Side-chain recognition between an antibody Fv and TusB

The target was TusB from Gallibacterium, a subunit of a sulfur transfer complex.

Target sequence: MLYTFANRQYDIQWLQQIFQQLTAQDMVLLWQDGVLLPLKYPTLFNQLAQYLLLENDVAARGIAPVLSKIATNAKCIDLSQTVQITEDYYPQINL

The starting binder was an antibody Fv with these heavy and light variable domains: VH: QVQLVQSGAEVKKPGASVKVSCKAFGYTFTRYDIHWVRQAPGQGLEWVGWIEPKNGKTNYAQKFQGRVTMTRDTSISTAYMELSRLRSDDTAVYYCARGERYFIQLDIWGQGTMVTVSS VL: DIQMTQSPSSVSASVGDRVTIACRASESVNKVLNWYQQRPGKAPQLLIFAAFNLQSGVPSRFSGSGSGTDFTLTINSLQPEDFATYYCQQSDSSSLTFGGGTKLEIK

A model of the two together, with the target as the first chain:
Amino acid sequence: MLYTFANRQYDIQWLQQIFQQLTAQDMVLLWQDGVLLPLKYPTLFNQLAQYLLLENDVAARGIAPVLSKIATNAKCIDLSQTVQITEDYYPQINL
Amino acid sequence: QVQLVQSGAEVKKPGASVKVSCKAFGYTFTRYDIHWVRQAPGQGLEWVGWIEPKNGKTNYAQKFQGRVTMTRDTSISTAYMELSRLRSDDTAVYYCARGERYFIQLDIWGQGTMVTVSS
Amino acid sequence: DIQMTQSPSSVSASVGDRVTIACRASESVNKVLNWYQQRPGKAPQLLIFAAFNLQSGVPSRFSGSGSGTDFTLTINSLQPEDFATYYCQQSDSSSLTFGGGTKLEIK
């Protein structure tokens, strides 16, 4: 399943419950303001094995240098990779 | 239960070709990429290339460009690596490994296929 | 291609020791750095992915650290099964590069 996060803020206990239920068949993608979430909840996102960030949204907010230091388990992907990921992880859940 | 099973050992003469098979079990073959990695006796690991089973797209290490061909048959969940114009320094164990597409870690490895090139 | 340099090439240690293995990239890599363990006569096994994350089933005595060009693998309190060769690997581009390996031998 593909979990996408677009908002800059969520209830932290609700996020923890989602993250605890993730399996190897799931993937987390942060896009839009969701790319700010690892800055706001660094301990929570460090508990994930891996997650993805949309490169364009990271660049638009000027946060790539800070994210490279704290989001050590994340990888940026471009728009073409974002299209491919919906074929690899489905269904998509927009949160 | 997830595993990769490779074809048996091969002995070849210089100038010949070898084709090694890698059969996948216990997972959806098209969800992961197949990488080939070799290891000469007493030496380190050397990446040869990868294939995307879904579309057959390949990427070869520059050292092997023009001598290696990677293919697959999705109907039997099997990947193949063919190395041509063999020489004695191609003597190695050849591994196939399953790679995650986005983070490119090799999480499942075949048992290896020894290829010996001698005159 | 990105060149990976491992050090030391070999190390002798005793059960219970703490060991640190270094891996240096010729240019910065985006945390797509993995560590593999290869026991004698066996295929490599994924140990650590994305610089810091333990693969499922890997004991907590293993840890990874680093960023940019410099990465380390640390083994706390060595066990007999840890005597193996360790490889780092990067894939920040469409190609993969392994380090030269570090052989960990029993003293």

The site on TusB combined a helical stretch bearing Q84, I85 and the acidic E87 and D88, a strand surface including M27, Y51, L52 and K75, and loop residues such as Q50, T72 and Y89. Numbering is sequential along each chain and follows no antibody scheme. Structures and effects on binding alike were computed estimates, presumably reasonable but never measured. Each mutant was compared with the parent sequence, meaning the best design up to that point.

In the computational screen, heavy F103Y was predicted to weaken binding greatly. The phenylalanine, in CDR-H3, had rested against target M27, Q50, Y51, L52 and K75, whereas the mutant could not be placed reliably on TusB. Tyrosine adds only a hydroxyl, so this largely nonpolar niche probably lacked either the room or a hydrogen-bonding partner for it.

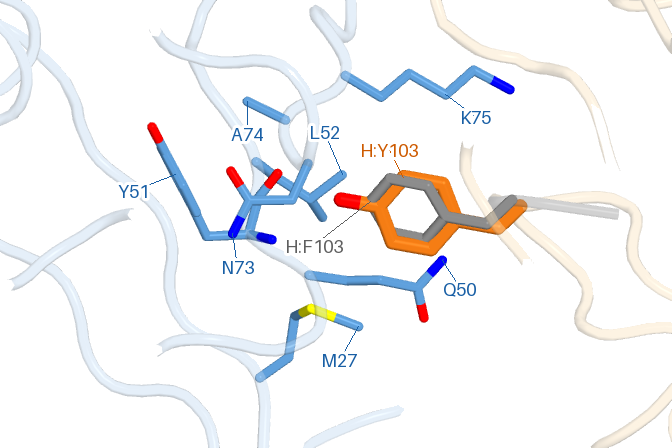
Heavy F103Y is overlaid on the parent pose near target M27, Q50, Y51, L52 and K75, with the old side chain gray, the new one orange and target residues blue. Throughout, dashed lines are the polar contacts of just the one model drawn; the discussion ignores those that don't recur across predictions.

For heavy R31H, the predicted consequence was much poorer binding. This CDR-H1 arginine had lain against target D88 and donated a hydrogen bond to its backbone. With histidine, no dependable binding mode emerged. A shorter, mostly neutral ring may have been unable to reach the backbone or complement the acidic surface.

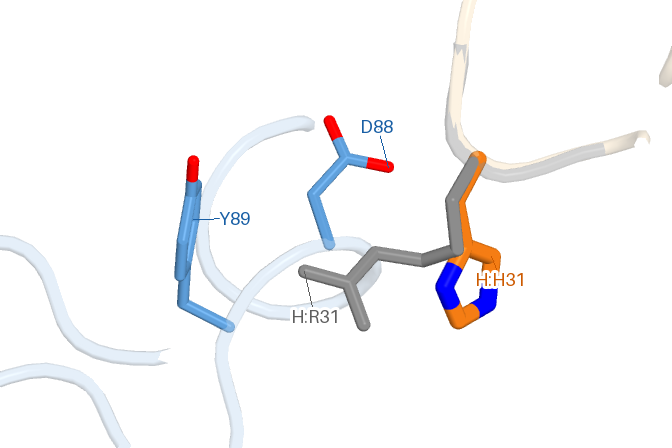
Heavy R31H is overlaid on the parent pose beside target D88 and Y89.

The modelled interaction between TusB and the heavy E52N mutant benefited, and this design became the parent sequence. Both the old and the new CDR-H2 side chain only grazed target Q84, but heavy R101 gained packing against that residue. Removing a negative charge near the acidic helix plausibly eased repulsion and let neighbouring side chains settle closer.

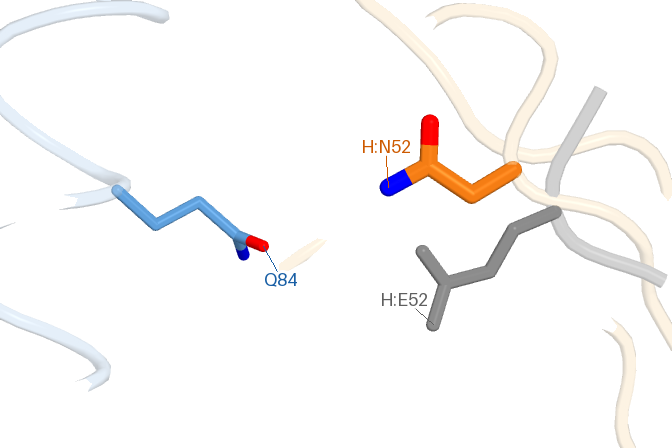
Heavy E52N is shown with target Q84.

The interaction made by the heavy R31N mutant lost much of its predicted strength against the parent sequence. In that parent, the arginine touched target D88 and Y89, hydrogen bonding to Y89 and to the backbone of D88. Asparagine left the complex without a convincing arrangement. Like histidine it can form hydrogen bonds, which suggested that the position also needed arginine's length or charge.

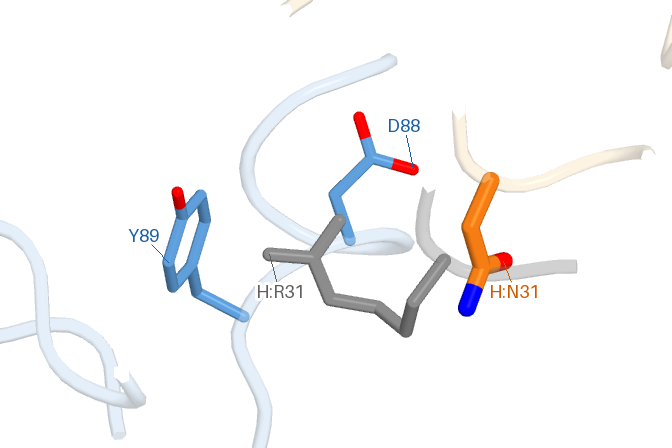
Heavy R31N is shown with target D88 and Y89.

Heavy R101H was predicted to weaken binding sharply. The CDR-H3 arginine had formed a salt bridge with target D88 while lying against both Q84 and D88, and the mutant's position on the target was uncertain. Histidine, usually uncharged near neutral pH, was probably a poor substitute in that ion pair.

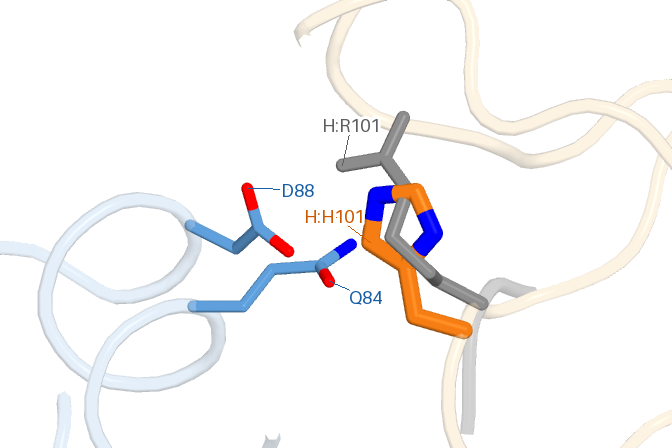
Heavy R101H is shown with target Q84 and D88.

With light V32M, computed binding improved, and the edit was carried forward alongside heavy E52N. The CDR-L1 valine had made no lasting contact, whereas methionine reached target N73, A74 and K75. Light K31 also gained packing against target N73 and a backbone-to-backbone hydrogen bond with T72, and the backbone of light S91 gained a hydrogen bond to target K75. The longer, flexible nonpolar side chain apparently filled a gap and helped seat the light chain.

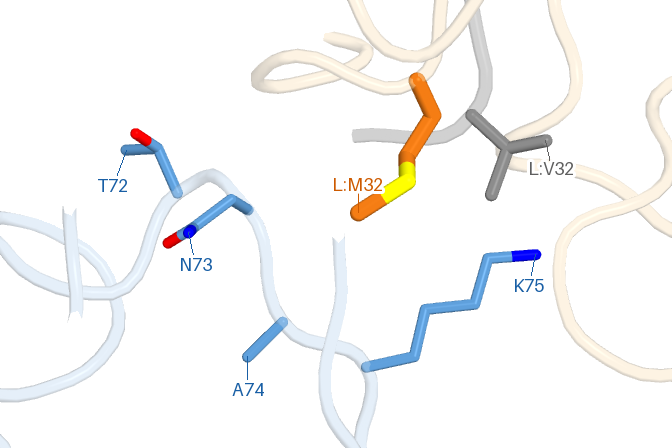
Light V32M is shown with target T72, N73, A74 and K75.

The predicted interaction between the target and the light S91W mutant suffered badly. The CDR-L3 serine had bonded to target K75 through its backbone, and with tryptophan no reliable complex was found. Tryptophan has the same backbone groups, so the likelier cause was its bulk, crowding a place where the chains approached closely.

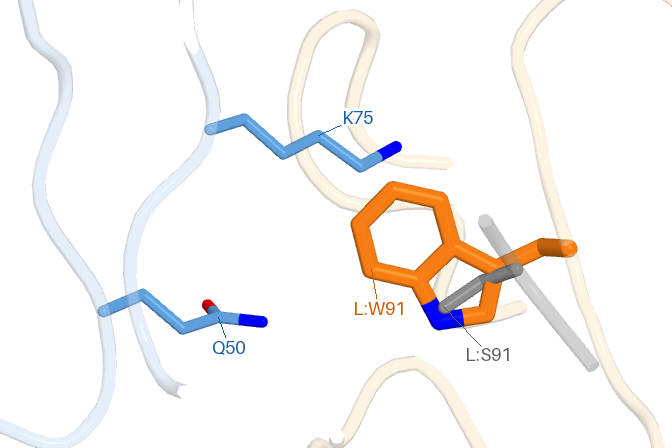
Light S91W is overlaid on the parent pose near target Q50 and K75.

The light F52K mutant kept roughly the predicted strength of the parent sequence and was not adopted. Phenylalanine and lysine at this CDR-L2 position each merely brushed target N46. Tolerance of so large a chemical change suggested an exposed position at the rim of the interface.

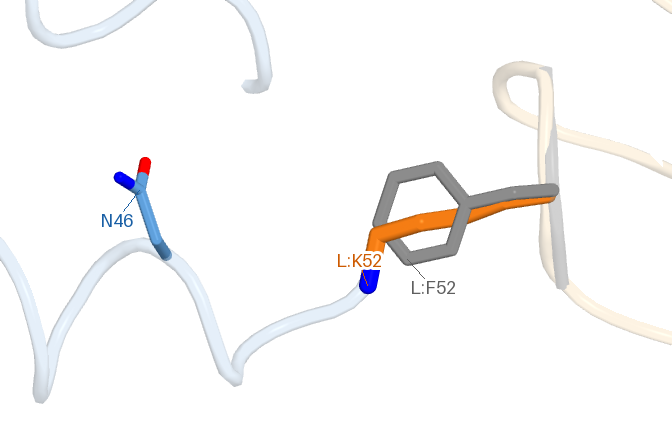
Light F52K is shown with target N46.

In the screen, light N30G was predicted to leave binding about unchanged, so the asparagine stayed. It had leaned from CDR-L1 against target T72, which glycine scarcely reached. That packing seemed to contribute little.

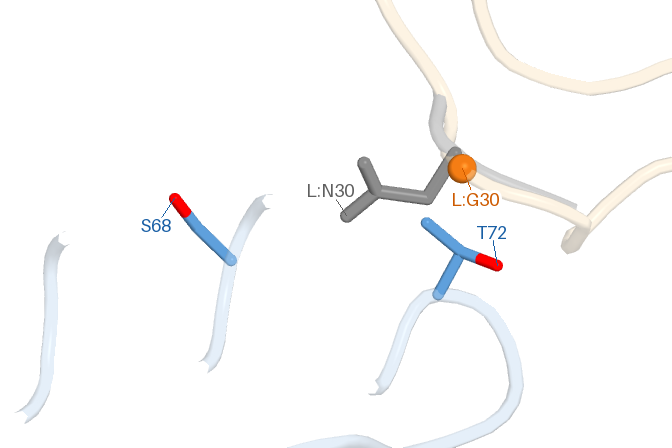
Light N30G is shown with target S68 and T72.

For heavy Q105E, binding was expected to hold at about the same level, and the parent sequence was retained. Glutamine and glutamate at this CDR-H3 position both hydrogen bonded to target Q50. The two have nearly the same shape and can each accept a bond from an amide, which may explain why the added charge was tolerated.

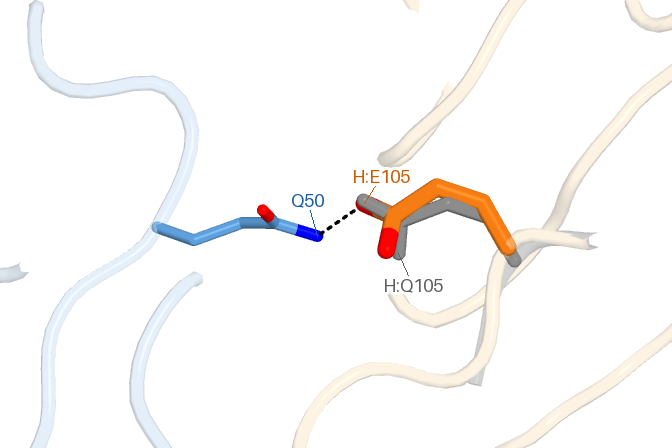
Heavy Q105E is shown with target Q50.

The modelled interaction with the light F52P mutant was essentially unaffected, and the edit was set aside. Proline gave up even the glancing contact that phenylalanine had made with target N46. Together with the lysine mutant, it implied that recognition depended little on this side chain.

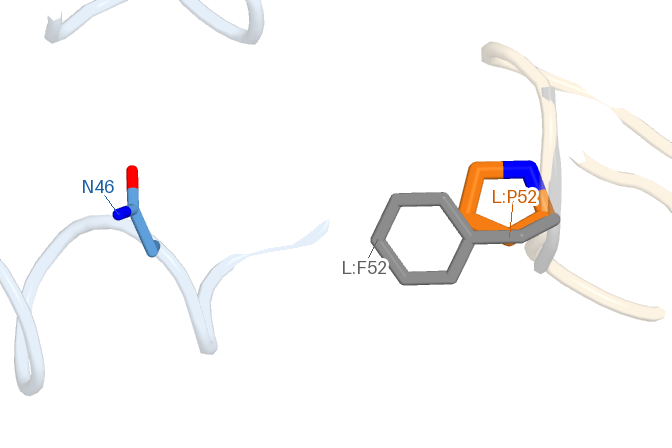
Light F52P is shown with target N46.

The light K31L mutant lost predicted strength against the parent sequence. Leucine preserved this CDR-L1 residue's backbone hydrogen bond with target T72 and its packing against T72 and N73, so the contacts did not explain the loss. Lysine's charge or its compatibility with water may have mattered.

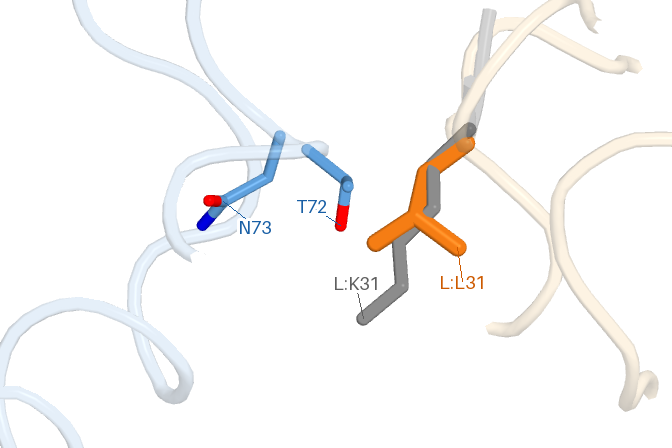
Light K31L is shown with target T72 and N73.

Heavy Y102H was predicted to weaken binding severely. The CDR-H3 tyrosine had nestled against target L52, I85 and Y89 and hydrogen bonded to Q84, D88 and the backbone of I85, while its own backbone bonded to target K75. The mutant had no well-defined placement. Although also aromatic and polar, histidine was probably too small to span the strand surface and the helix in the same way.

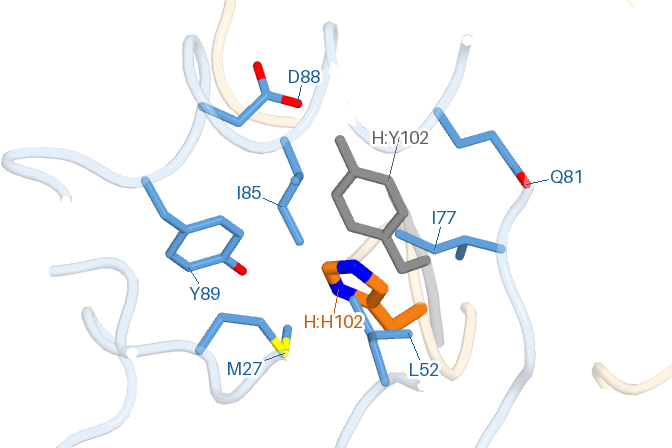
Heavy Y102H is overlaid on the parent pose among target residues including L52, I77, I85, D88 and Y89.

The computed consequence of heavy F103R was far worse binding. The fit of phenylalanine against target M27, Q50, Y51, L52 and K75 gave way to an uncertain complex. Arginine would have brought a positive charge into a largely nonpolar niche beside target K75. As with tyrosine, the result suggested little tolerance for added length or polarity.

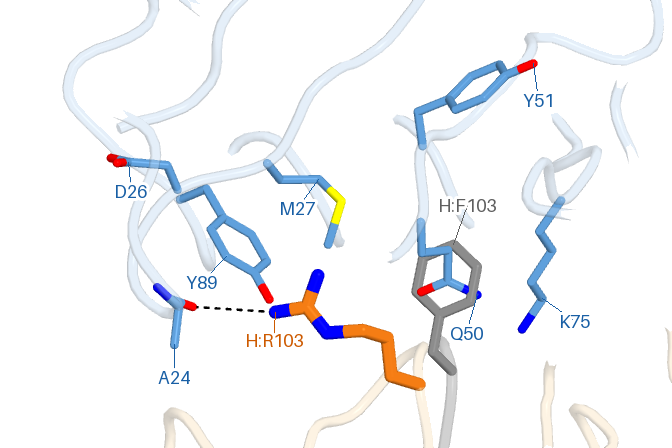
Heavy F103R is shown among target residues including D26, M27, Q50, Y51, K75 and Y89.

The predicted interaction between TusB and the heavy R101E mutant suffered heavily. Arginine had touched target Q84 and paired with D88, and glutamate yielded no trustworthy binding geometry. Reversing the charge presumably replaced attraction to the acidic helix with repulsion.

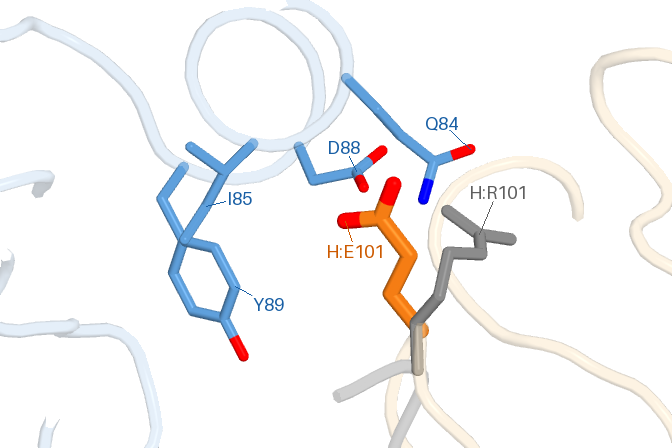
Heavy R101E is overlaid on the parent pose near target Q84, I85, D88 and Y89.

The heavy I104N mutant gained predicted strength over the parent sequence and replaced it. Neither isoleucine nor asparagine at this CDR-H3 position did more than skim target K75. The gains lay nearby, where heavy R101 now packed against target D88 and heavy Y102 against target I77. The effect was therefore probably indirect, perhaps because asparagine allowed a loop conformation that the branched isoleucine disfavored.

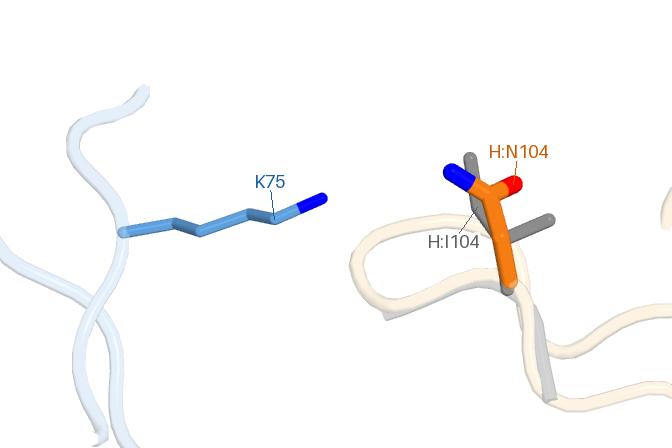
Heavy I104N is shown with target K75.

In the screen, heavy R101Q was predicted to weaken binding greatly. The parent's arginine lay against target Q84 and D88 and made the salt bridge to D88, whereas the mutant could not be positioned with confidence. Glutamine is fairly long and donates hydrogen bonds, but is neutral. Taken with histidine and glutamate, it pointed to a need for positive charge at the end of a long side chain.

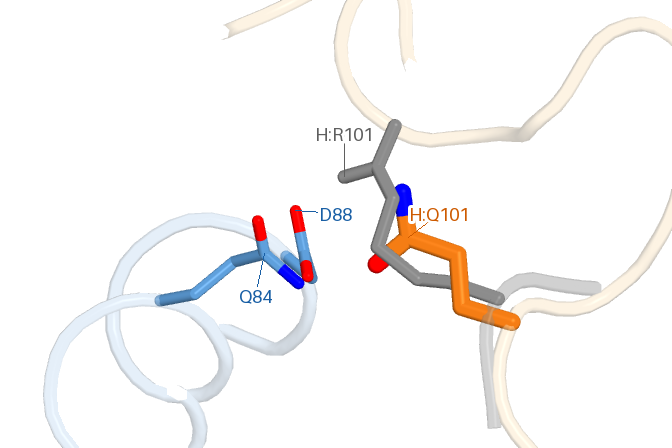
Heavy R101Q is overlaid on the parent pose beside target Q84 and D88.

The best design overall carried heavy E52N + heavy I104N + light V32M. It was predicted to bind far better than the starting design, and its interface was modelled with confidence.

Final sequence: VH: QVQLVQSGAEVKKPGASVKVSCKAFGYTFTRYDIHWVRQAPGQGLEWVGWINPKNGKTNYAQKFQGRVTMTRDTSISTAYMELSRLRSDDTAVYYCARGERYFNQLDIWGQGTMVTVSS VL: DIQMTQSPSSVSASVGDRVTIACRASESVNKMLNWYQQRPGKAPQLLIFAAFNLQSGVPSRFSGSGSGTDFTLTINSLQPEDFATYYCQQSDSSSLTFGGGTKLEIK

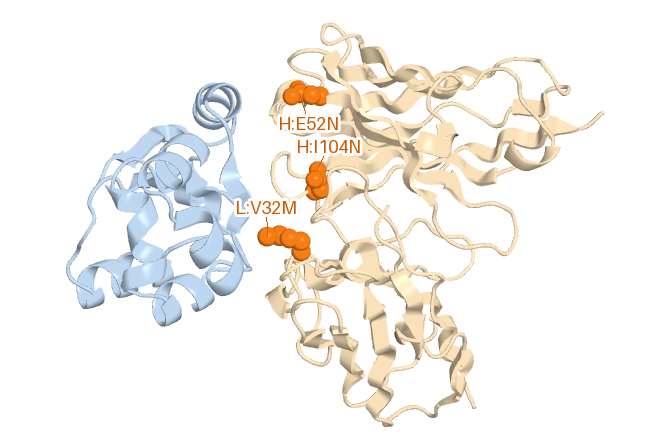
The whole final complex is shown with the target pale blue, the binder pale orange and the side chains that differ from the start as orange spheres.

The predictions favored a binder centred on CDR-H3, with heavy R101 pairing with target D88, heavy Y102 bridging strand and helix through packing and hydrogen bonds, and heavy F103 setting a plain aromatic ring against target M27, Y51 and L52. Heavy R31 supplied another long, positive side chain at target D88. Every replacement tried at these positions carried a large predicted cost. Heavy K54 also formed a salt bridge with target E87, although no mutant tested its importance.

Around that core, the predictions favored methionine at light 32 to reach target N73 through K75, lysine over leucine at light 31, and asparagine at heavy 52 and heavy 104. Both asparagines seemed to help mainly through their neighbours, though heavy N52 also hydrogen bonded to target Q84 in the final complex. Light 30, light 52 and heavy 105 tolerated the edits tried without clear gain. The changes to avoid, as modelled, were shortening or neutralizing the arginines facing the acidic helix, placing negative charge near that helix, shrinking heavy Y102, adding polarity at heavy 103 and putting a bulky side chain at light 91.